Scientist: This antibody Fv covers a patch of sulredoxin from Methanomassiliicoccales made mostly of loops, where charged side chains lie among small hydrophobic ones and exposed backbone.

The target sequence is: MVKTVVCLTSEVLPGSMRSVEVIGRSVLVVNVEGTFYAIDGICSHGLADLSRGKLEGHILQCPRHEARFDVRNGKVLSGPVAIEGRAWDLRTYPVFVEKGCLTVDV

The starting Fv is: VH: QVQLVQSGAEVKKPGASVKVSCKAFGYTFTSYMLHWVRQAPGQGLEWVGWISGIYGRTNYAQKFQGRVTMTRDTSISTAYMELSRLRSDDTAVYYCARELGQYYGLDIWGQGTMVTVSS VL: DIQMTQSPSSVSASVGDRVTIACRASESVFLSLNWYQQRPGKAPQLLIYAANKLHSGVPSRFSGSGSGTDFTLTINSLQPEDFATYYCQQDFREPLTFGGGTKLEIK

The two are predicted to dock like this:
């Protein structure tokens, strides 16, 4: 509903990610081989900062309890290991690229 | 009844090591993370680190890196914290605490273990 | 590291009073904020997690509010058993950090 310019495309290199705050929400912008995605920046299991996680291709692993997500669609691929509880699919947000700028629709 | 029971108080000299135990009751030990938190006399709370129950993965606060080792024995549902090269400012009550199964609050705390470091 | 600052450091109040305790983070922790109660000589006990969720068994006179950098613990109608020290703690990023504590004393 609210479109916000969050950063330059050059600030999120392929294989990297960047945490931004949009209207009080943590949003994670991810570059997967030149395609940009935006998802919730907070792990659905326990509120850890996903920007501190491990990104391998399109798979993001939470740094605390290792829940795994597909950043392209927010789907949980596996829940947390070695702890009770579960993770849920992350929200995704539309991403637009215009003149070297990234815009996220939150 | 869910509880964490810690080993008894210890008095150590500077340069020594201490190993505190924390035995879990009433829940599946391997399904939860355990944290260690200390409190110097008259002071606030300070996080030392955590250990995962099932794999024994650890993460330590930087100030303790190189002096603390956290381990566990899943066969007896017990976690351990060993702190080496003790100095007087390590004098504190050391708590173990279980992380919630969902979210990260510390919902079950051991009774604490007083470690006194004096010459 | 994310520093947590509590205020006031101590407060005197009477049974039946409404007490508020503030906690400020040095950078946004969003909703990743917990509150603990520690009675003299005892281990801390969890009161509030995820900024505003009441832990099981905690009386409804306790409530948490806020997000981002500014958080408040409120005790409505203070009871004798509420005289303790209260700590906030962020769990957004390691190292996990606690506020300095607020000691609540009977007037």
């Amino acid at each position: 509903m609210v479109k916000t310019v969050v950063c330059l495309t050059s600030e999120v290199l392929p294989g990297s990610m960047r945490s931004v705050e949009v209207i009080g929400r943590s949003v994670l912008v991810v570059n997967v081989e030149g395609t940009f995605y935006a998802i919730d920046g907070i792990c659905s299991h326990g509120l850890a900062d996903l920007s501190r996680g491990k990104l391998e291709g399109h798979i993001l692993q939470c740094p605390r309890h290792e829940a795994r997500f597909d950043v392209r669609n927010g789907k949980v691929l596996s829940g947390p290991v070695a702890i009770e509880g579960r993770a849920w699919d992350l929200r995704t947000y539309p991403v637009f690229v215009e003149k070297g700028c990234l815009t996220v629709d939150v | 009844q869910v509880q964490l029971v810690q080993s008894g108080a210890e008095v150590k000299k500077p340069g020594a090591s201490v190993k505190v135990s924390c035995k879990a009751f009433g829940y599946t030990f391997t399904s939860y993370m355990l944290h260690w938190v200390r409190q110097a006399p008259g002071q606030g709370l300070e996080w030392v680190g955590w250990i995962s129950g099932i794999y024994g993965r650890t993460n330590y606060a930087q100030k303790f890196q190189g002096r603390v080792t956290m381990t566990r024995d899943t066969s007896i549902s017990t976690a351990y914290m060993e702190l080496s090269r003790l100095r007087s400012d390590d004098t504190a009550v050391y708590y173990c605490a279980r992380e919630l199964g969902q979210y990260y609050g510390l919902d079950i705390w051991g009774q604490g273990t007083m470690v006194t470091v004096s010459s | 590291d994310i520093q947590m600052t509590q205020s006031p450091s101590s407060v005197s109040a009477s049974v039946g009073d409404r007490v508020t305790i503030a906690c400020r983070a040095s950078e946004s922790v969003f909703l990743s904020l917990n509150w603990y109660q520690q009675r003299p000589g005892k281990a801390p006990q969890l009161l509030i997690y995820a900024a505003n969720k009441l832990h099981s068994g905690v009386p409804s006179r306790f409530s948490g509010s806020g997000s981002g950098t500014d958080f408040t613990l409120t005790i409505n109608s203070l009871q004798p058993e509420d005289f303790a020290t209260y700590y906030c703690q962020q769990d957004f990023r390691e190292p996990l950090t606690f506020g300095g504590g607020t000691k609540l004393e009977i007037k």

How should I read the comparisons?

Colleague: Every structure and binding effect here is a computed estimate that only experiments could confirm. H: and L: mark the binder's heavy and light chains, and target residues have no prefix. Numbering is sequential along each chain.

Scientist: What does H:Q102E do in CDR-H3?

Colleague: It is predicted to diminish binding. The glutamine hydrogen-bonds to the backbone of H45 and R86 and rests against H45 and W88. Glutamate has no reliable placement. It keeps the shape but adds charge and cannot donate hydrogen bonds, which may suit that backbone poorly.

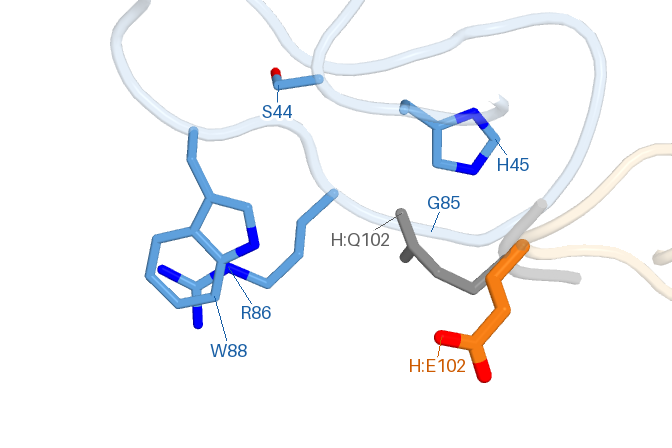
H:Q102E is shown near H45, R86 and W88, with the old side chain gray, the new one orange and target residues blue. Dashes in these pictures mark polar contacts in a single prediction; a bond that most other predictions lack is treated as absent in the text.

Scientist: And H:Q102R together with H:Y103F?

Colleague: That candidate is a poorer predicted binder. H:Y103 lies against L47 and makes a backbone hydrogen bond with H45, both of which phenylalanine could in principle keep. That casts suspicion on the arginine, but the new geometry is uncertain and neither edit is isolated.

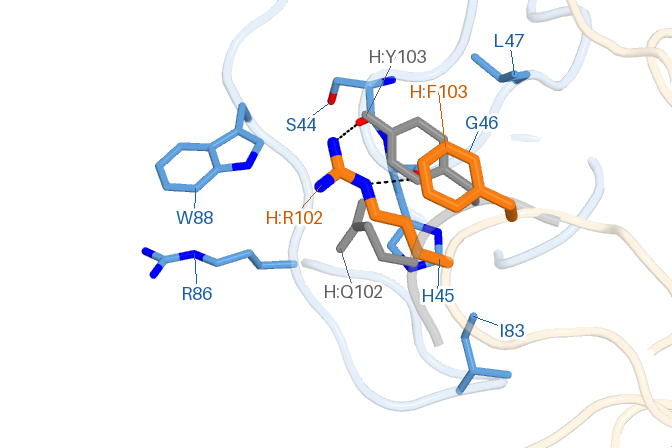
H:Q102R and H:Y103F appear with H45, L47, R86 and W88.

Scientist: What about L:E94Q in CDR-L3?

Colleague: By the model, it is less likely to bind. The glutamate forms a salt bridge with R64. Glutamine's position is unresolved, but it is similar in size and neutral, so the missing charge is the likely cause.

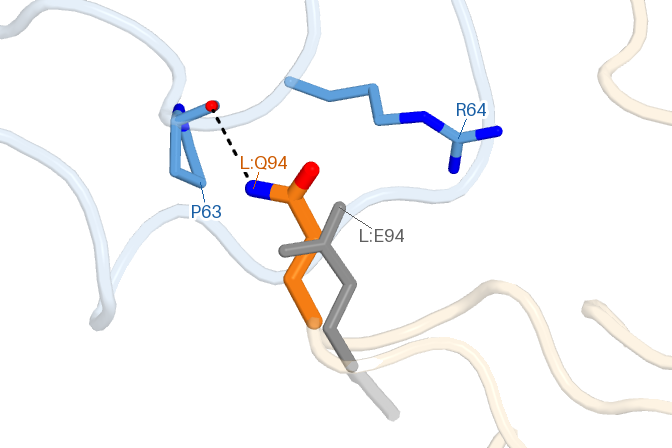
L:E94Q is drawn beside P63 and R64.

Scientist: How does H:R57Y fare in CDR-H2?

Colleague: It is a far poorer predicted binder. The arginine lies along E66 and pairs with its negative charge. Tyrosine cannot supply that salt bridge, which probably contributes, although its own contacts are uncertain.

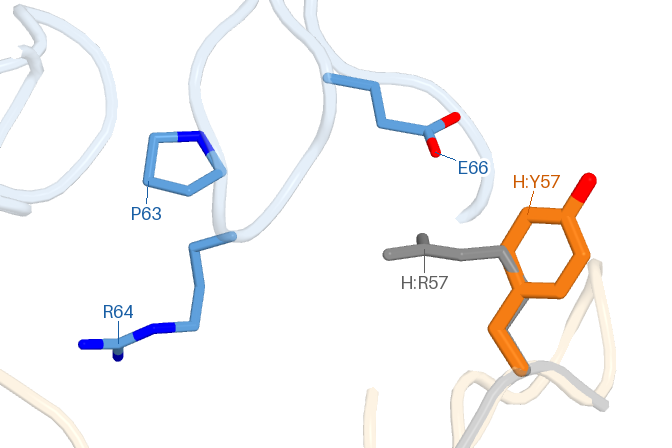
H:R57Y is overlaid on the earlier pose near P63, R64 and E66.

Scientist: What happens with H:S31E in CDR-H1?

Colleague: Predicted binding diminishes. The serine nestles against E84, their backbones hydrogen-bonded. The model cannot settle where glutamate goes, but a longer, negative side chain could crowd or repel E84.

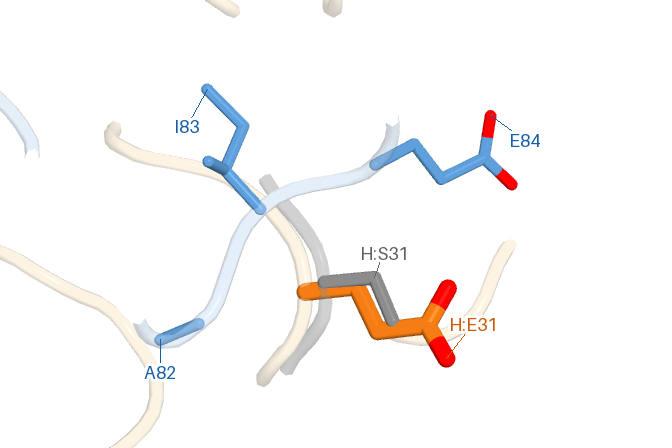
H:S31E appears beside A82, I83 and E84.

Scientist: And H:R57D, back in CDR-H2?

Colleague: This candidate is less likely to bind, by the model. An acid replaces E66's salt-bridge partner, plausibly turning attraction into repulsion. With no dependable structure, it is unclear why this costs less than tyrosine.

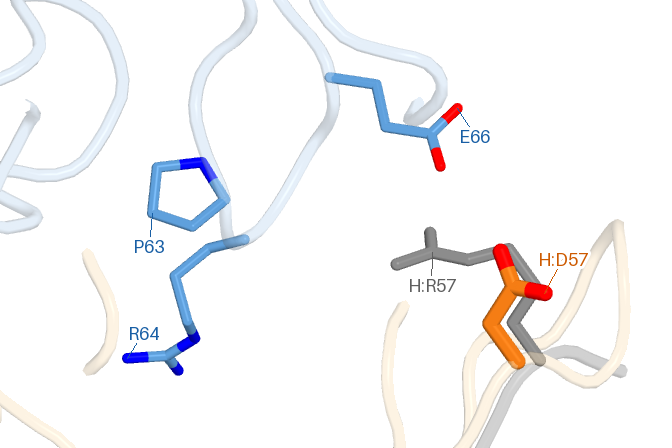
H:R57D is shown with P63, R64 and E66.

Scientist: Suppose H:Y104T in CDR-H3 comes with L:F30L in CDR-L1?

Colleague: The pair is predicted to diminish binding greatly. H:Y104 covers G46, L47, A48, R64 and H65, while L:F30 leans on E21, R25, S26 and I42. The smaller replacements may leave gaps, but neither is placed reliably, and the blame cannot be divided.

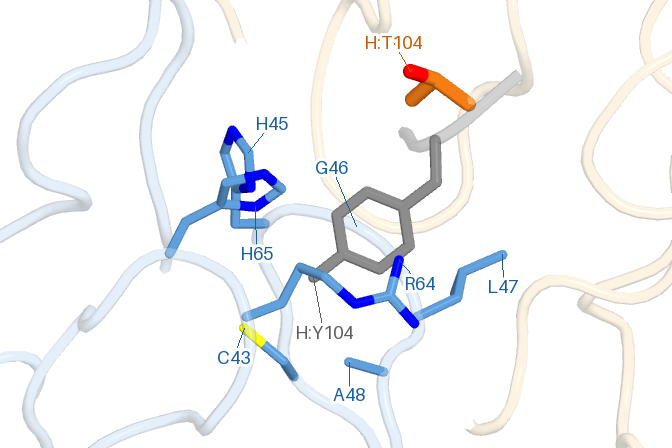
H:Y104T is laid onto the earlier pose among G46, L47, A48, R64 and H65.

Scientist: What about H:M33T in CDR-H1 with H:Q102G?

Colleague: Together they make a poorer predicted binder, so the starting design remains the current lead. The methionine sits against H65, and the glutamine reaches the backbone of H45 and R86. Shortening one side chain or removing the other could explain the loss, though the resulting contacts are unknown.

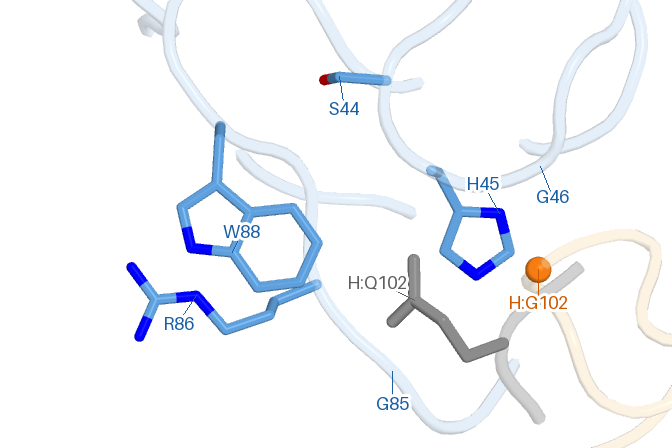
H:Q102G is superimposed on the earlier pose near H45, R86 and W88.

Scientist: How does H:Y55N do in CDR-H2?

Colleague: It is predicted to boost binding, and this candidate becomes the current lead. Tyrosine rests on V81, whereas asparagine hydrogen-bonds to E66. A small amide donor may suit this acidic neighborhood better, even though H:Q102 loses contact with W88.

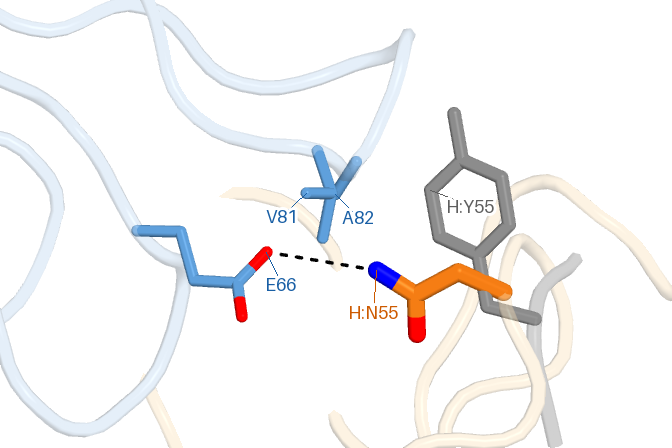
H:Y55N is drawn with E66, V81 and A82.

Scientist: And H:Y104Q on that background?

Colleague: The model makes it more likely to bind, so the edit joins H:Y55N in the current lead. The ring's broad coverage gives way to hydrogen bonds with R64 and the G46 backbone, while packing against R64 persists. Glutamine may reach polar partners that threonine is too short for, although the threonine candidate also carries L:F30L.

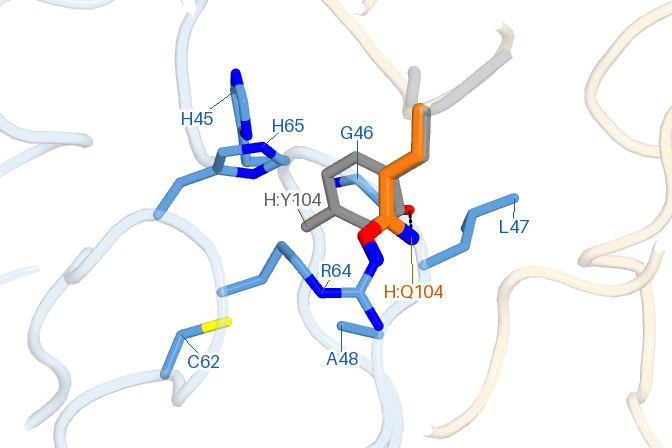
H:Y104Q appears among G46, R64 and H65.

Scientist: What does H:R57F do?

Colleague: Predicted binding falls sharply, and the current lead stands. Here the arginine hydrogen-bonds to the P63 backbone as well as packing and pairing with E66. Phenylalanine only grazes E66, so losing those polar interactions is the likely cost.

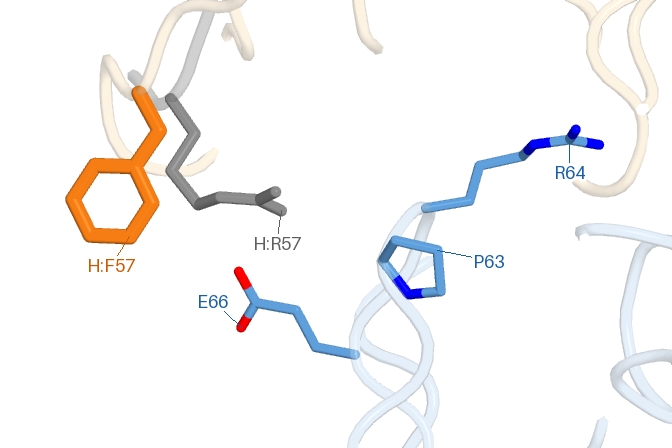
H:R57F is shown near P63, R64 and E66.

Scientist: And H:Q102H in CDR-H3?

Colleague: That candidate is far less likely to bind, by the model. In the current lead, the glutamine hydrogen-bonds to the H45 backbone and fits against H45 and G85. Histidine has no trustworthy placement; perhaps its rigid ring cannot reproduce the flexible amide's fit.

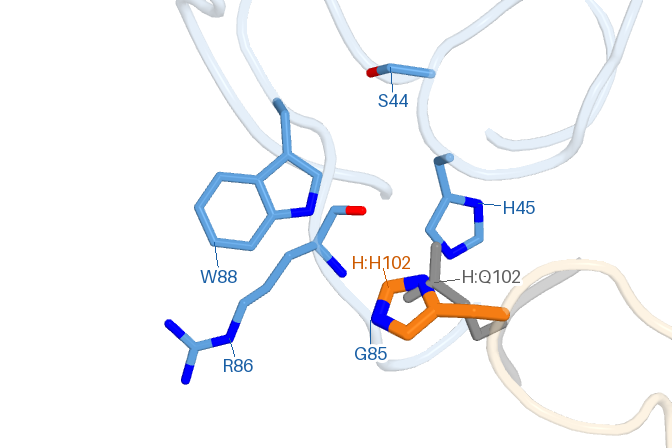
H:Q102H is drawn beside H45, G85 and R86.

Scientist: What about H:Y32L with L:S32A, in each chain's first CDR?

Colleague: The result is a better predicted binder, and both edits enter the current lead. The tyrosine hydrogen-bonds to E84, and the serine to the L47 backbone. Leucine merely brushes A82 and E84, and alanine hardly reaches L47. Elsewhere, H:R57 gains a hydrogen bond to the R64 backbone, while L:F92 loses contact with I42. These contacts do not readily explain the gain, and neither edit can take sole credit.

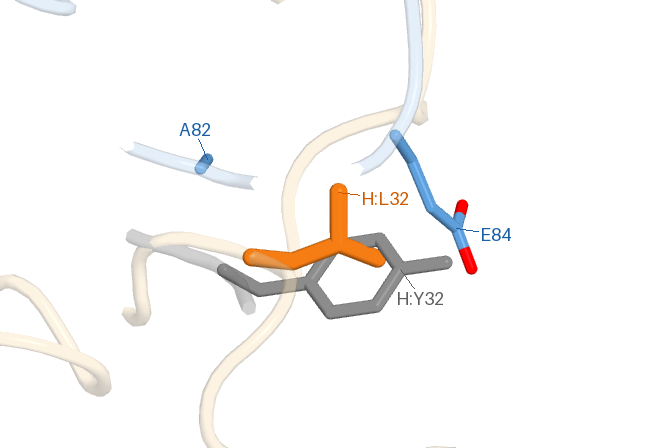
H:Y32L appears with A82 and E84.

Scientist: How does H:I54Y fare in CDR-H2?

Colleague: Predicted binding is essentially unchanged, so the current lead keeps isoleucine. Either side chain rests against V81, suggesting that the larger ring adds little to this hydrophobic contact.

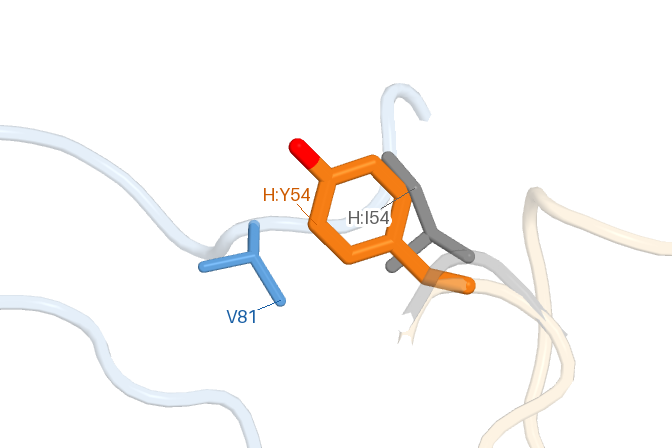
H:I54Y is shown beside V81.

Scientist: And H:R57F on this current lead?

Colleague: It gives a much poorer predicted binder and is not kept. Phenylalanine does lie against E66, but the salt bridge and the hydrogen bonds to the P63 and R64 backbone disappear, and H:W50 loses contact with R64. Packing alone seems unable to replace arginine's charge and donors.

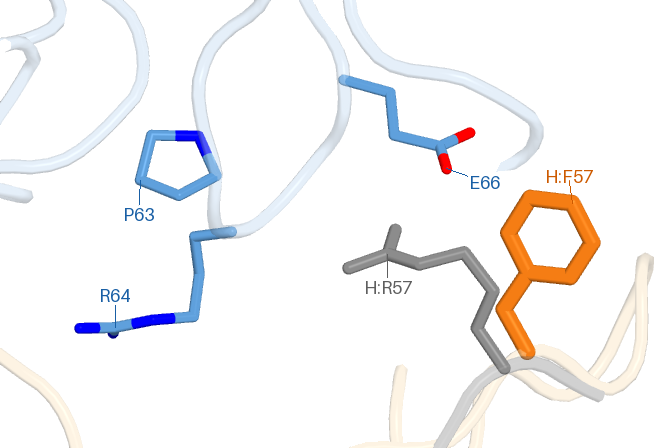
H:R57F is drawn with P63, R64 and E66.

Scientist: Which candidate comes out best overall?

Colleague: The one carrying H:Y32L, H:Y55N, H:Y104Q and L:S32A. It is a far better predicted binder than the start, with moderate confidence in its modelled interface.

Its sequence is: VH: QVQLVQSGAEVKKPGASVKVSCKAFGYTFTSLMLHWVRQAPGQGLEWVGWISGINGRTNYAQKFQGRVTMTRDTSISTAYMELSRLRSDDTAVYYCARELGQYQGLDIWGQGTMVTVSS VL: DIQMTQSPSSVSASVGDRVTIACRASESVFLALNWYQQRPGKAPQLLIYAANKLHSGVPSRFSGSGSGTDFTLTINSLQPEDFATYYCQQDFREPLTFGGGTKLEIK

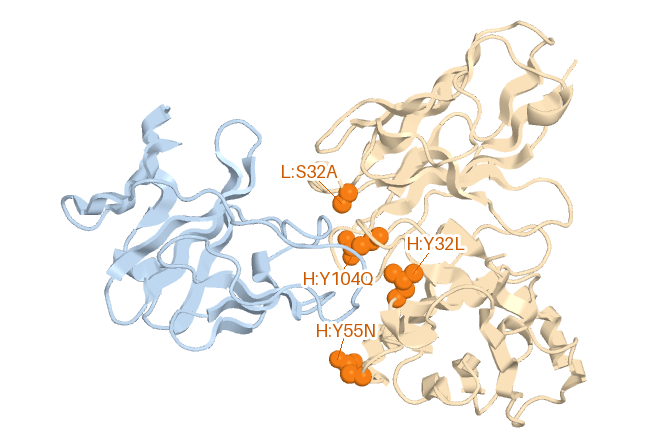
The whole complex shows the target in pale blue, the binder in pale orange and side chains differing from the start as orange spheres.

Scientist: So what does this target want from a binder?

Colleague: The predictions favor complementary charges on the loop from P63 to E66: arginine at H:57 for E66 and the nearby backbone, and glutamate at L:94 for R64. They favor glutamine at H:102 for the H45 and R86 backbone, and at H:104 for R64. Asparagine is preferred to tyrosine at H:55, although its E66 hydrogen bond is not seen in the final model. Leucine at H:32 and alanine at L:32 are supported only as a pair, while H:54 accepts isoleucine or tyrosine against V81.

The modelled interface also keeps H:M33 against R64 and H65, aromatic rings at L:F30, L:F92 and H:Y103, and a salt bridge from L:R93 to D49, though no candidate isolates their contributions. The predictions argue against aromatic or acidic residues at H:57, neutralizing L:E94, placing glutamate at H:31 beside E84, or giving up the amide at H:102.